Student: The target is ribonuclease VapC22 from the PVC group: MIVADTHVVIWDALEPGKLSTAAKRALTQADRTDGILICEITLWEIAMLMKKKRLAVDADYQTFIDLVLQSRNYILQNLTPAIADASVNIDLGKNKDPADHIIAATAQIKGVSLISADNLIQTSLAVKTIW

My starting minibinder is: MSAFEKAYESLTPEQRREADALMAEARRSEDPAAGERGTRRYLLTAYVYGRGGSPEEFLARLQ

Modelled complex:
Amino acid sequence: MIVADTHVVIWDALEPGKLSTAAKRALTQADRTDGILICEITLWEIAMLMKKKRLAVDADYQTFIDLVLQSRNYILQNLTPAIADASVNIDLGKNKDPADHIIAATAQIKGVSLISADNLIQTSLAVKTIW
Amino acid sequence: MSAFEKAYESLTPEQRREADALMAEARRSEDPAAGERGTRRYLLTAYVYGRGGSPEEFLARLQ
């Protein structure tokens, strides 16, 4: 089991050539085994990216996200009290993005690796990353 | 109408032939559930690009 950050979810759905070899292997392996954790905050981030035109998808959000969620063995992870508490205490260095903190805290609480291309998250000792 | 049905109905004849082939492969595969997810991955891409969508602006900035 692994956690995918928001960028990884989008790349896997639309531009898998942007994924590293290690990220592709981890996604395929988790898809076929115990699944890929996706945080609920990722659903919101994708909606905001589409609203702000930073993700140029000419389709309604609900249709798009439903297709994305059906494209892999995703397991939706809610924001629990434990994850919320960990998210405000996790040290990601100069990365201050609340969504990244929640996603990294999810990986920390679940004791699993995070697939992320973010250099600040990768260099943090708080979570084990795959890239 | 479901997201799957919307995507399938938006396909060109060539895309429908590919989707049908992927569904047939999924039924024969050792892991039909994974095969079905693969078909849905194809439908997702075809639906987005068939409607003129482009993830390229976002993906270029994510590097």

Tutor: Every structure and binding effect we discuss is computed, not measured.

Student: Are the binder edits A3N, R41E, V48M and S54D something I'd regret ordering, binding-wise?

Tutor: Probably; predicted binding gets worse. The variant cannot be placed reliably on the target. In the starting design, R41 on binder helix 3 forms a salt bridge with target D12, which glutamate might repel. But A3 and V48 also make contacts, so the cause is uncertain.

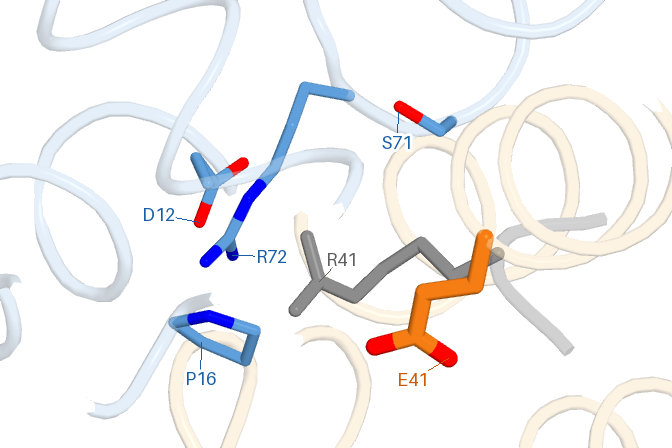
R41E near target D12, S71 and R72, with old side chains gray, new ones orange and target residues blue. Dashes in these pictures mark polar contacts in a single prediction; only those that persist from model to model count as bonds in the text.

Student: Will A3V, R37K, R40Y and L44R let the binder engage the target more strongly?

Tutor: No, less strongly in the prediction, with no trustworthy placement. The original R37 forms a salt bridge with target D31, and R40 hydrogen-bonds to target Q70. L44 rests against target A13, F64, L67 and V68, a greasy patch that probably suits arginine poorly.

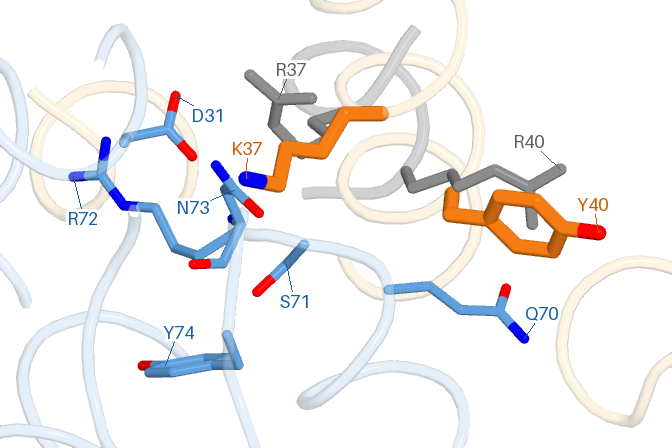
R37K and R40Y near target D31, Q70, S71 and R72.

Student: I only have budget for variants that improve binding. Does K6E with L44K and L62V qualify?

Tutor: It doesn't; predicted binding goes down, and the docking is uncertain. K6, on binder helix 1, originally hydrogen-bonds to target T63, while L62 on helix 4 contacts target H7. Burying lysine's charge at position 44 is a plausible problem.

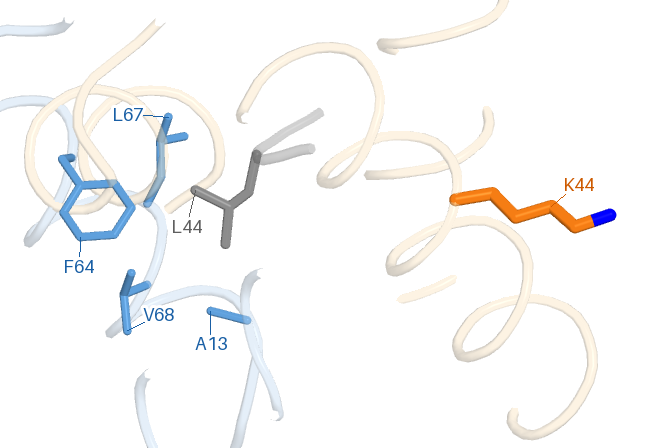
L44K beside target A13, F64, L67 and V68.

Student: Gain, loss or no change from T39V, R40I, V48A and F58Y?

Tutor: A predicted gain, so this becomes the current lead. I40 gives up arginine's hydrogen bond but lies against target L67, Q70 and S71, perhaps extending the nonpolar contact. Y58 trades target L55 for A56 and V57. A48 only grazes target L14, and V39 makes no lasting contact. Binder R41 exchanges its salt bridge with target D12 for a hydrogen bond to the S71 backbone. No edit can be credited alone.

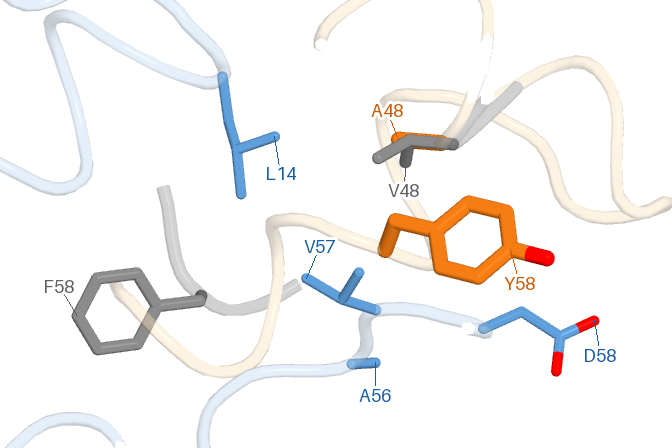
F58Y and V48A near target L14, A56, V57 and D58.

Student: Would T45M, A48M, Y49N and R61E be a gain or a loss for binding to the target?

Tutor: A gain, as modelled, and all four join the current lead. The binder shifts. Its longer methionines settle against the target, M45 on P16 and M48 on L14, while N49 loses tyrosine's faint contact. Position 61 leaves target K53, R54 and A56; as glutamate it pairs with target R72 and makes a backbone hydrogen bond to R32. The shift makes the credit hard to divide.

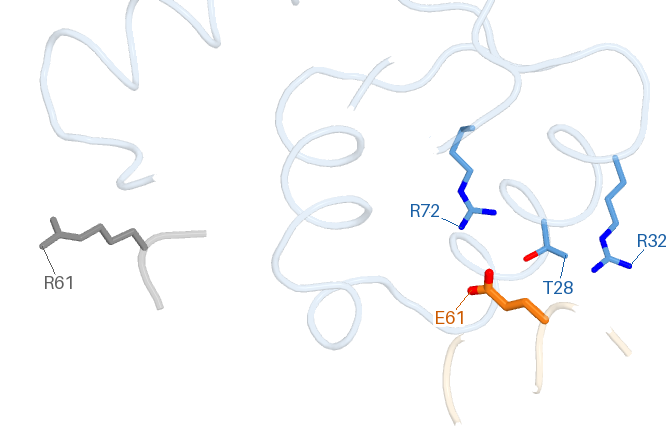
R61E near target T28, R32 and R72.

Student: Would I regret ordering R37Q, I40M and L44T?

Tutor: Probably; predicted binding gets much worse, leaving no dependable placement. All three sit on binder helix 3. Glutamine cannot keep R37's salt bridge with target D31, and small, polar threonine probably covers the patch around target F64 less well than leucine.

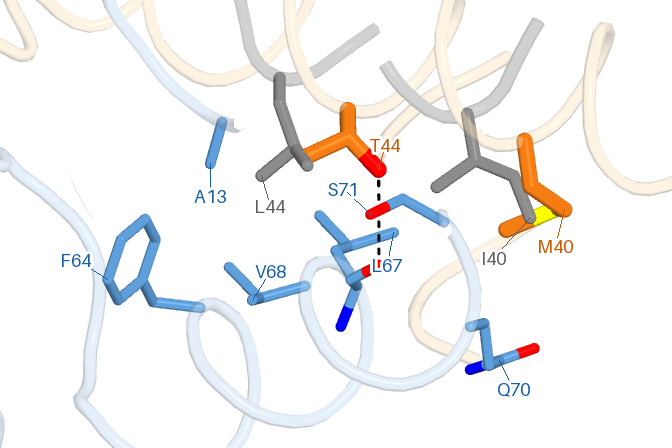
L44T and I40M near target F64, L67, V68 and Q70.

Student: Will I40K, M48V and E61R make the binder engage more strongly?

Tutor: No, far less strongly in the model, and the binder moves. K40 keeps target Q70 but loses L67 and S71, and R61 loses glutamate's pairing with target R72. V48 adds contact with target V57 and F64, and binder R41 regains target D12, but these evidently do not compensate.

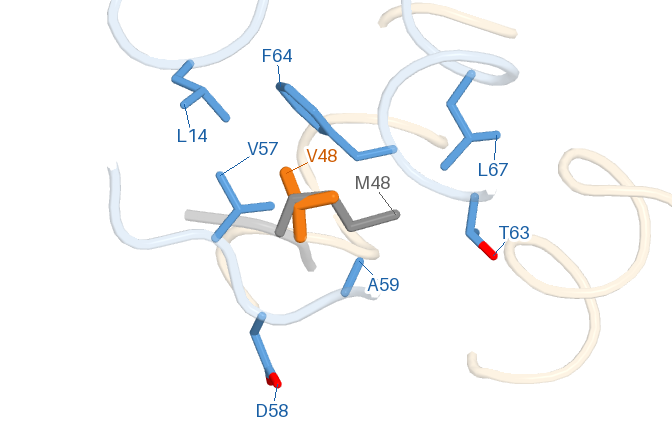
M48V near target L14, V57 and F64.

Student: Does R16K with E18N and A24E qualify for my budget?

Tutor: It qualifies; predicted binding goes up, making this the current lead. These positions on binder helix 2 have no stable target contact before or after, so the contacts don't explain the gain. Elsewhere, binder K6 loses target T63, and binder E61 loses target R72. In this model, binder M48 lies against target V57, A59, F64 and L67.

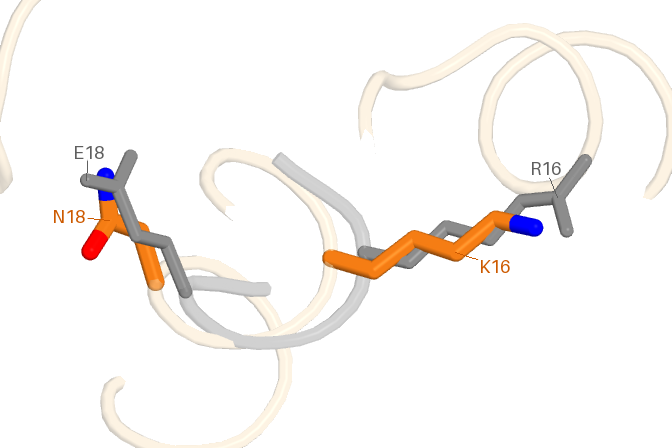
R16K and E18N, with no target residue close enough to show.

Student: Gain, loss or no change from R37K, R41A and R51E?

Tutor: A large predicted loss, with no reliable docking. Lysine keeps the charge at 37 but may not reproduce arginine's hold on target D31's side chain and backbone. Alanine cannot reach the target S71 backbone as R41 does. R51, in a binder loop, pairs with target E15, which glutamate would probably repel.

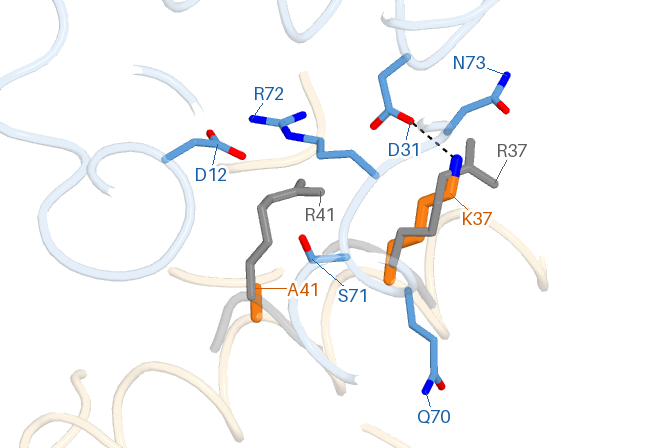
R37K and R41A near target D31, S71, R72 and N73.

Student: Would F4M, D31P, M45L and L62V be a gain or a loss?

Tutor: A loss, and a large one in the prediction. L45 keeps target P16 and adds L14, while M4 remains marginal. Binder P31 and V62 lose faint contacts with target R32 and K24, respectively. Such small differences don't explain the drop, though proline might distort the binder's loop.

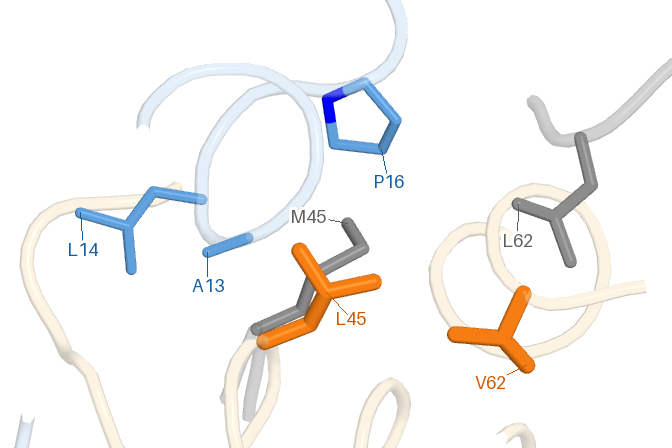
M45L and L62V, with target A13, L14 and P16.

Student: Are A3V, I40Y, M48I and L62R edits I'd regret ordering?

Tutor: Probably; predicted binding gets worse. V3 adds target D66, Y40 keeps isoleucine's partners, and R62 only brushes target R32. I48 picks up target L14 but loses A59, F64 and the backbone hydrogen bond to D58. Unbranched methionine may fit this lead better.

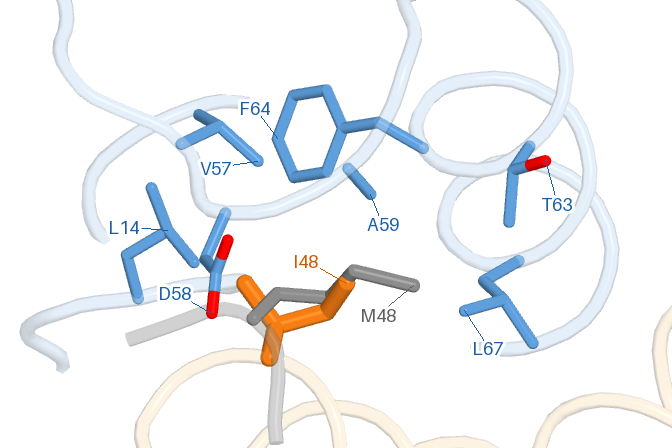
M48I near target L14, V57, F64 and L67.

Student: Will F4V, D31H, L44F and M45I give stronger engagement?

Tutor: No, the model expects it to weaken. F44 loses all of leucine's steady contacts, suggesting that being hydrophobic is not enough without the right shape. I45 moves from target P16 to A13 and L67, H31 leans on target R32, and V4 stays peripheral. Binder M48 also loses target F64.

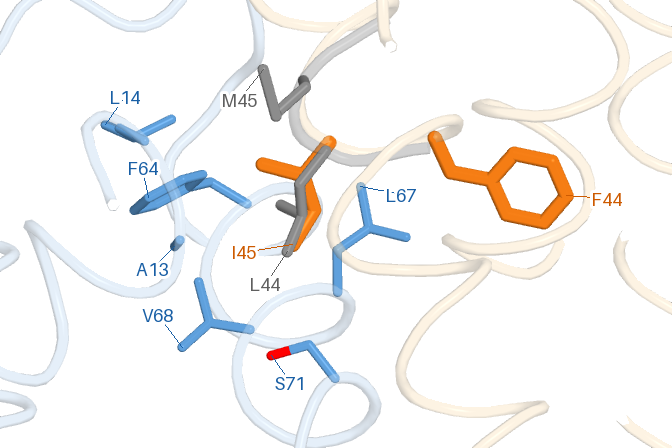
M45I and L44F near target A13, F64, L67 and V68.

Student: On my budget, does A3D with R37V, L44R and M48R qualify?

Tutor: It doesn't; predicted binding falls sharply, and the binder has no clear position. A3, L44 and M48 all touch target L67 in the current lead, so these edits put charges against a nonpolar surface. Valine also removes R37's means of pairing with target D31.

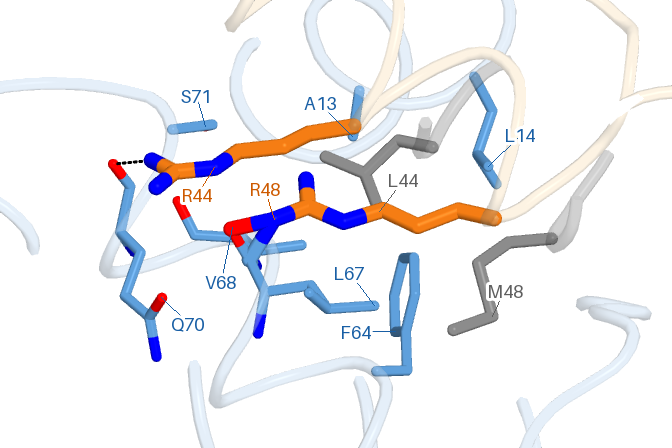
M48R and L44R near target L14, F64, L67 and V68.

Student: Gain, loss or no change from D31E, M48H and R51K?

Tutor: Loss, by the prediction. Binder E31 gains a salt bridge with target R32, but K51 loses arginine's bridge to target E15. The more polar H48 touches only target L14, leaving methionine's site by V57 and F64, and binder N49 lets go of target L14. Those losses probably outweigh the new pairing.

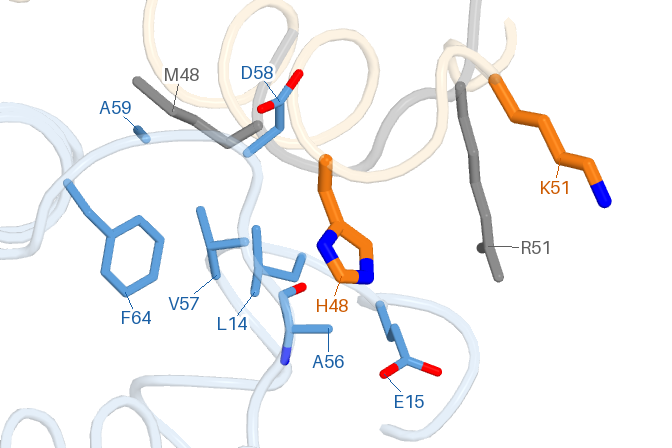
M48H and R51K near target L14, E15, V57 and F64.

Student: Would F4L, A7E, L44Q and N49D be a gain or a loss?

Tutor: A large computed loss, without a credible placement. F4 and A7 only skim target L67 in the current lead, so the other edits are likelier causes. Glutamine brings a polar group into L44's greasy site, and aspartate cannot donate a hydrogen bond to the target L14 backbone as asparagine can.

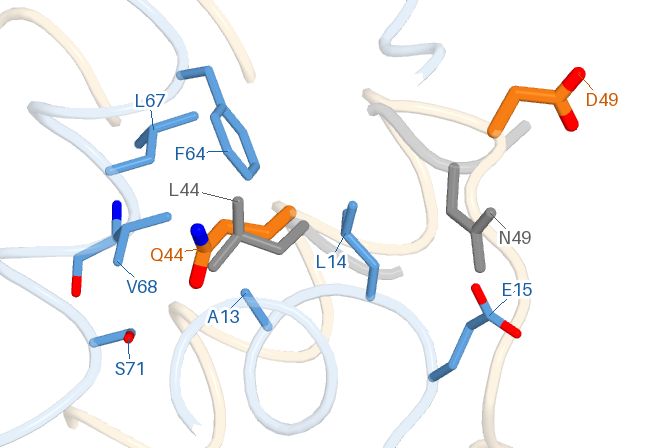
L44Q and N49D near target A13, L14, F64 and L67.

Student: Would I regret ordering I40K, M48V, N49K and S54D?

Tutor: Probably; predicted binding gets much worse. K49 keeps asparagine's contacts with target L14, and position 54 stays off the interface. K40 retains only target Q70, while V48 gains target L14 but loses A59 and L67. Both edits thus withdraw from target L67, which may be the cost.

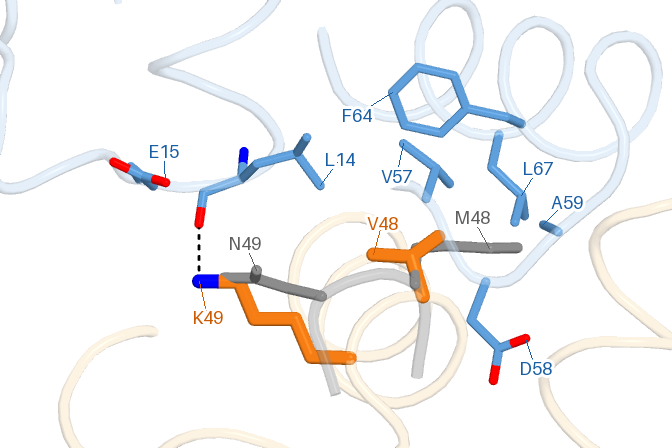
M48V and N49K near target L14, V57, F64 and L67.

Student: Will R37T, I40Y, R41Q and M48W let the binder engage more strongly?

Tutor: No, far less strongly as predicted, and its placement is unresolved. The edits remove the arginines that hold target D31 and S71. Tryptophan may also be too bulky for methionine's site by target V57 and F64.

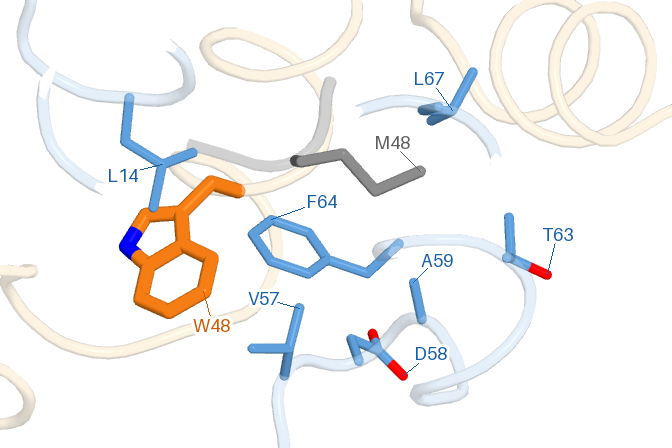
M48W near target V57, A59, F64 and L67.

Student: Which design is best overall?

Tutor: The current lead, carrying the edits from steps 4, 5 and 8. It is predicted to bind far better than the start, with a confidently modelled interface.

Its sequence is: MSAFEKAYESLTPEQKRNADALMEEARRSEDPAAGERGVIRYLLMAYMNGRGGSPEEYLAELQ

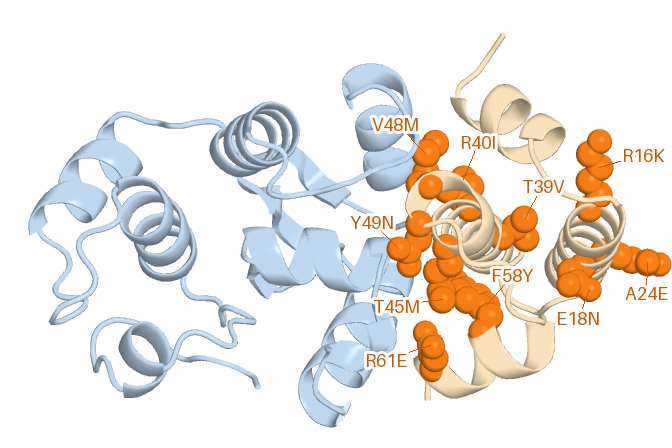
The final complex, with the target pale blue, the binder pale orange and side chains that differ from the start as orange spheres.

Student: What does this target want from a binder?

Tutor: The predictions favor a helix with a nonpolar middle and polar anchors, though the edits came in groups, so individual preferences are inferences. Keep leucine at binder 44 against target A13, F64, L67 and V68. Flank it with isoleucine at 40 and methionine at 48, both touching target L67, and methionine at 45 on target P16. Binder A3 also rests on target T63 and L67.

At the edges, the models favor binder R37 for target D31, R41 for the target S71 backbone, and R51 for target E15. Binder Y47 and N49 hydrogen-bond to the target backbone at D58 and L14, respectively, while binder E61 ends up by target P16 and K24.

Avoid charged, polar or aromatic replacements at 44, lysine at 40, and replacing R37 or R41. An extra salt bridge is not enough either: variants that restore R41's pairing with target D12 still have weaker predicted binding.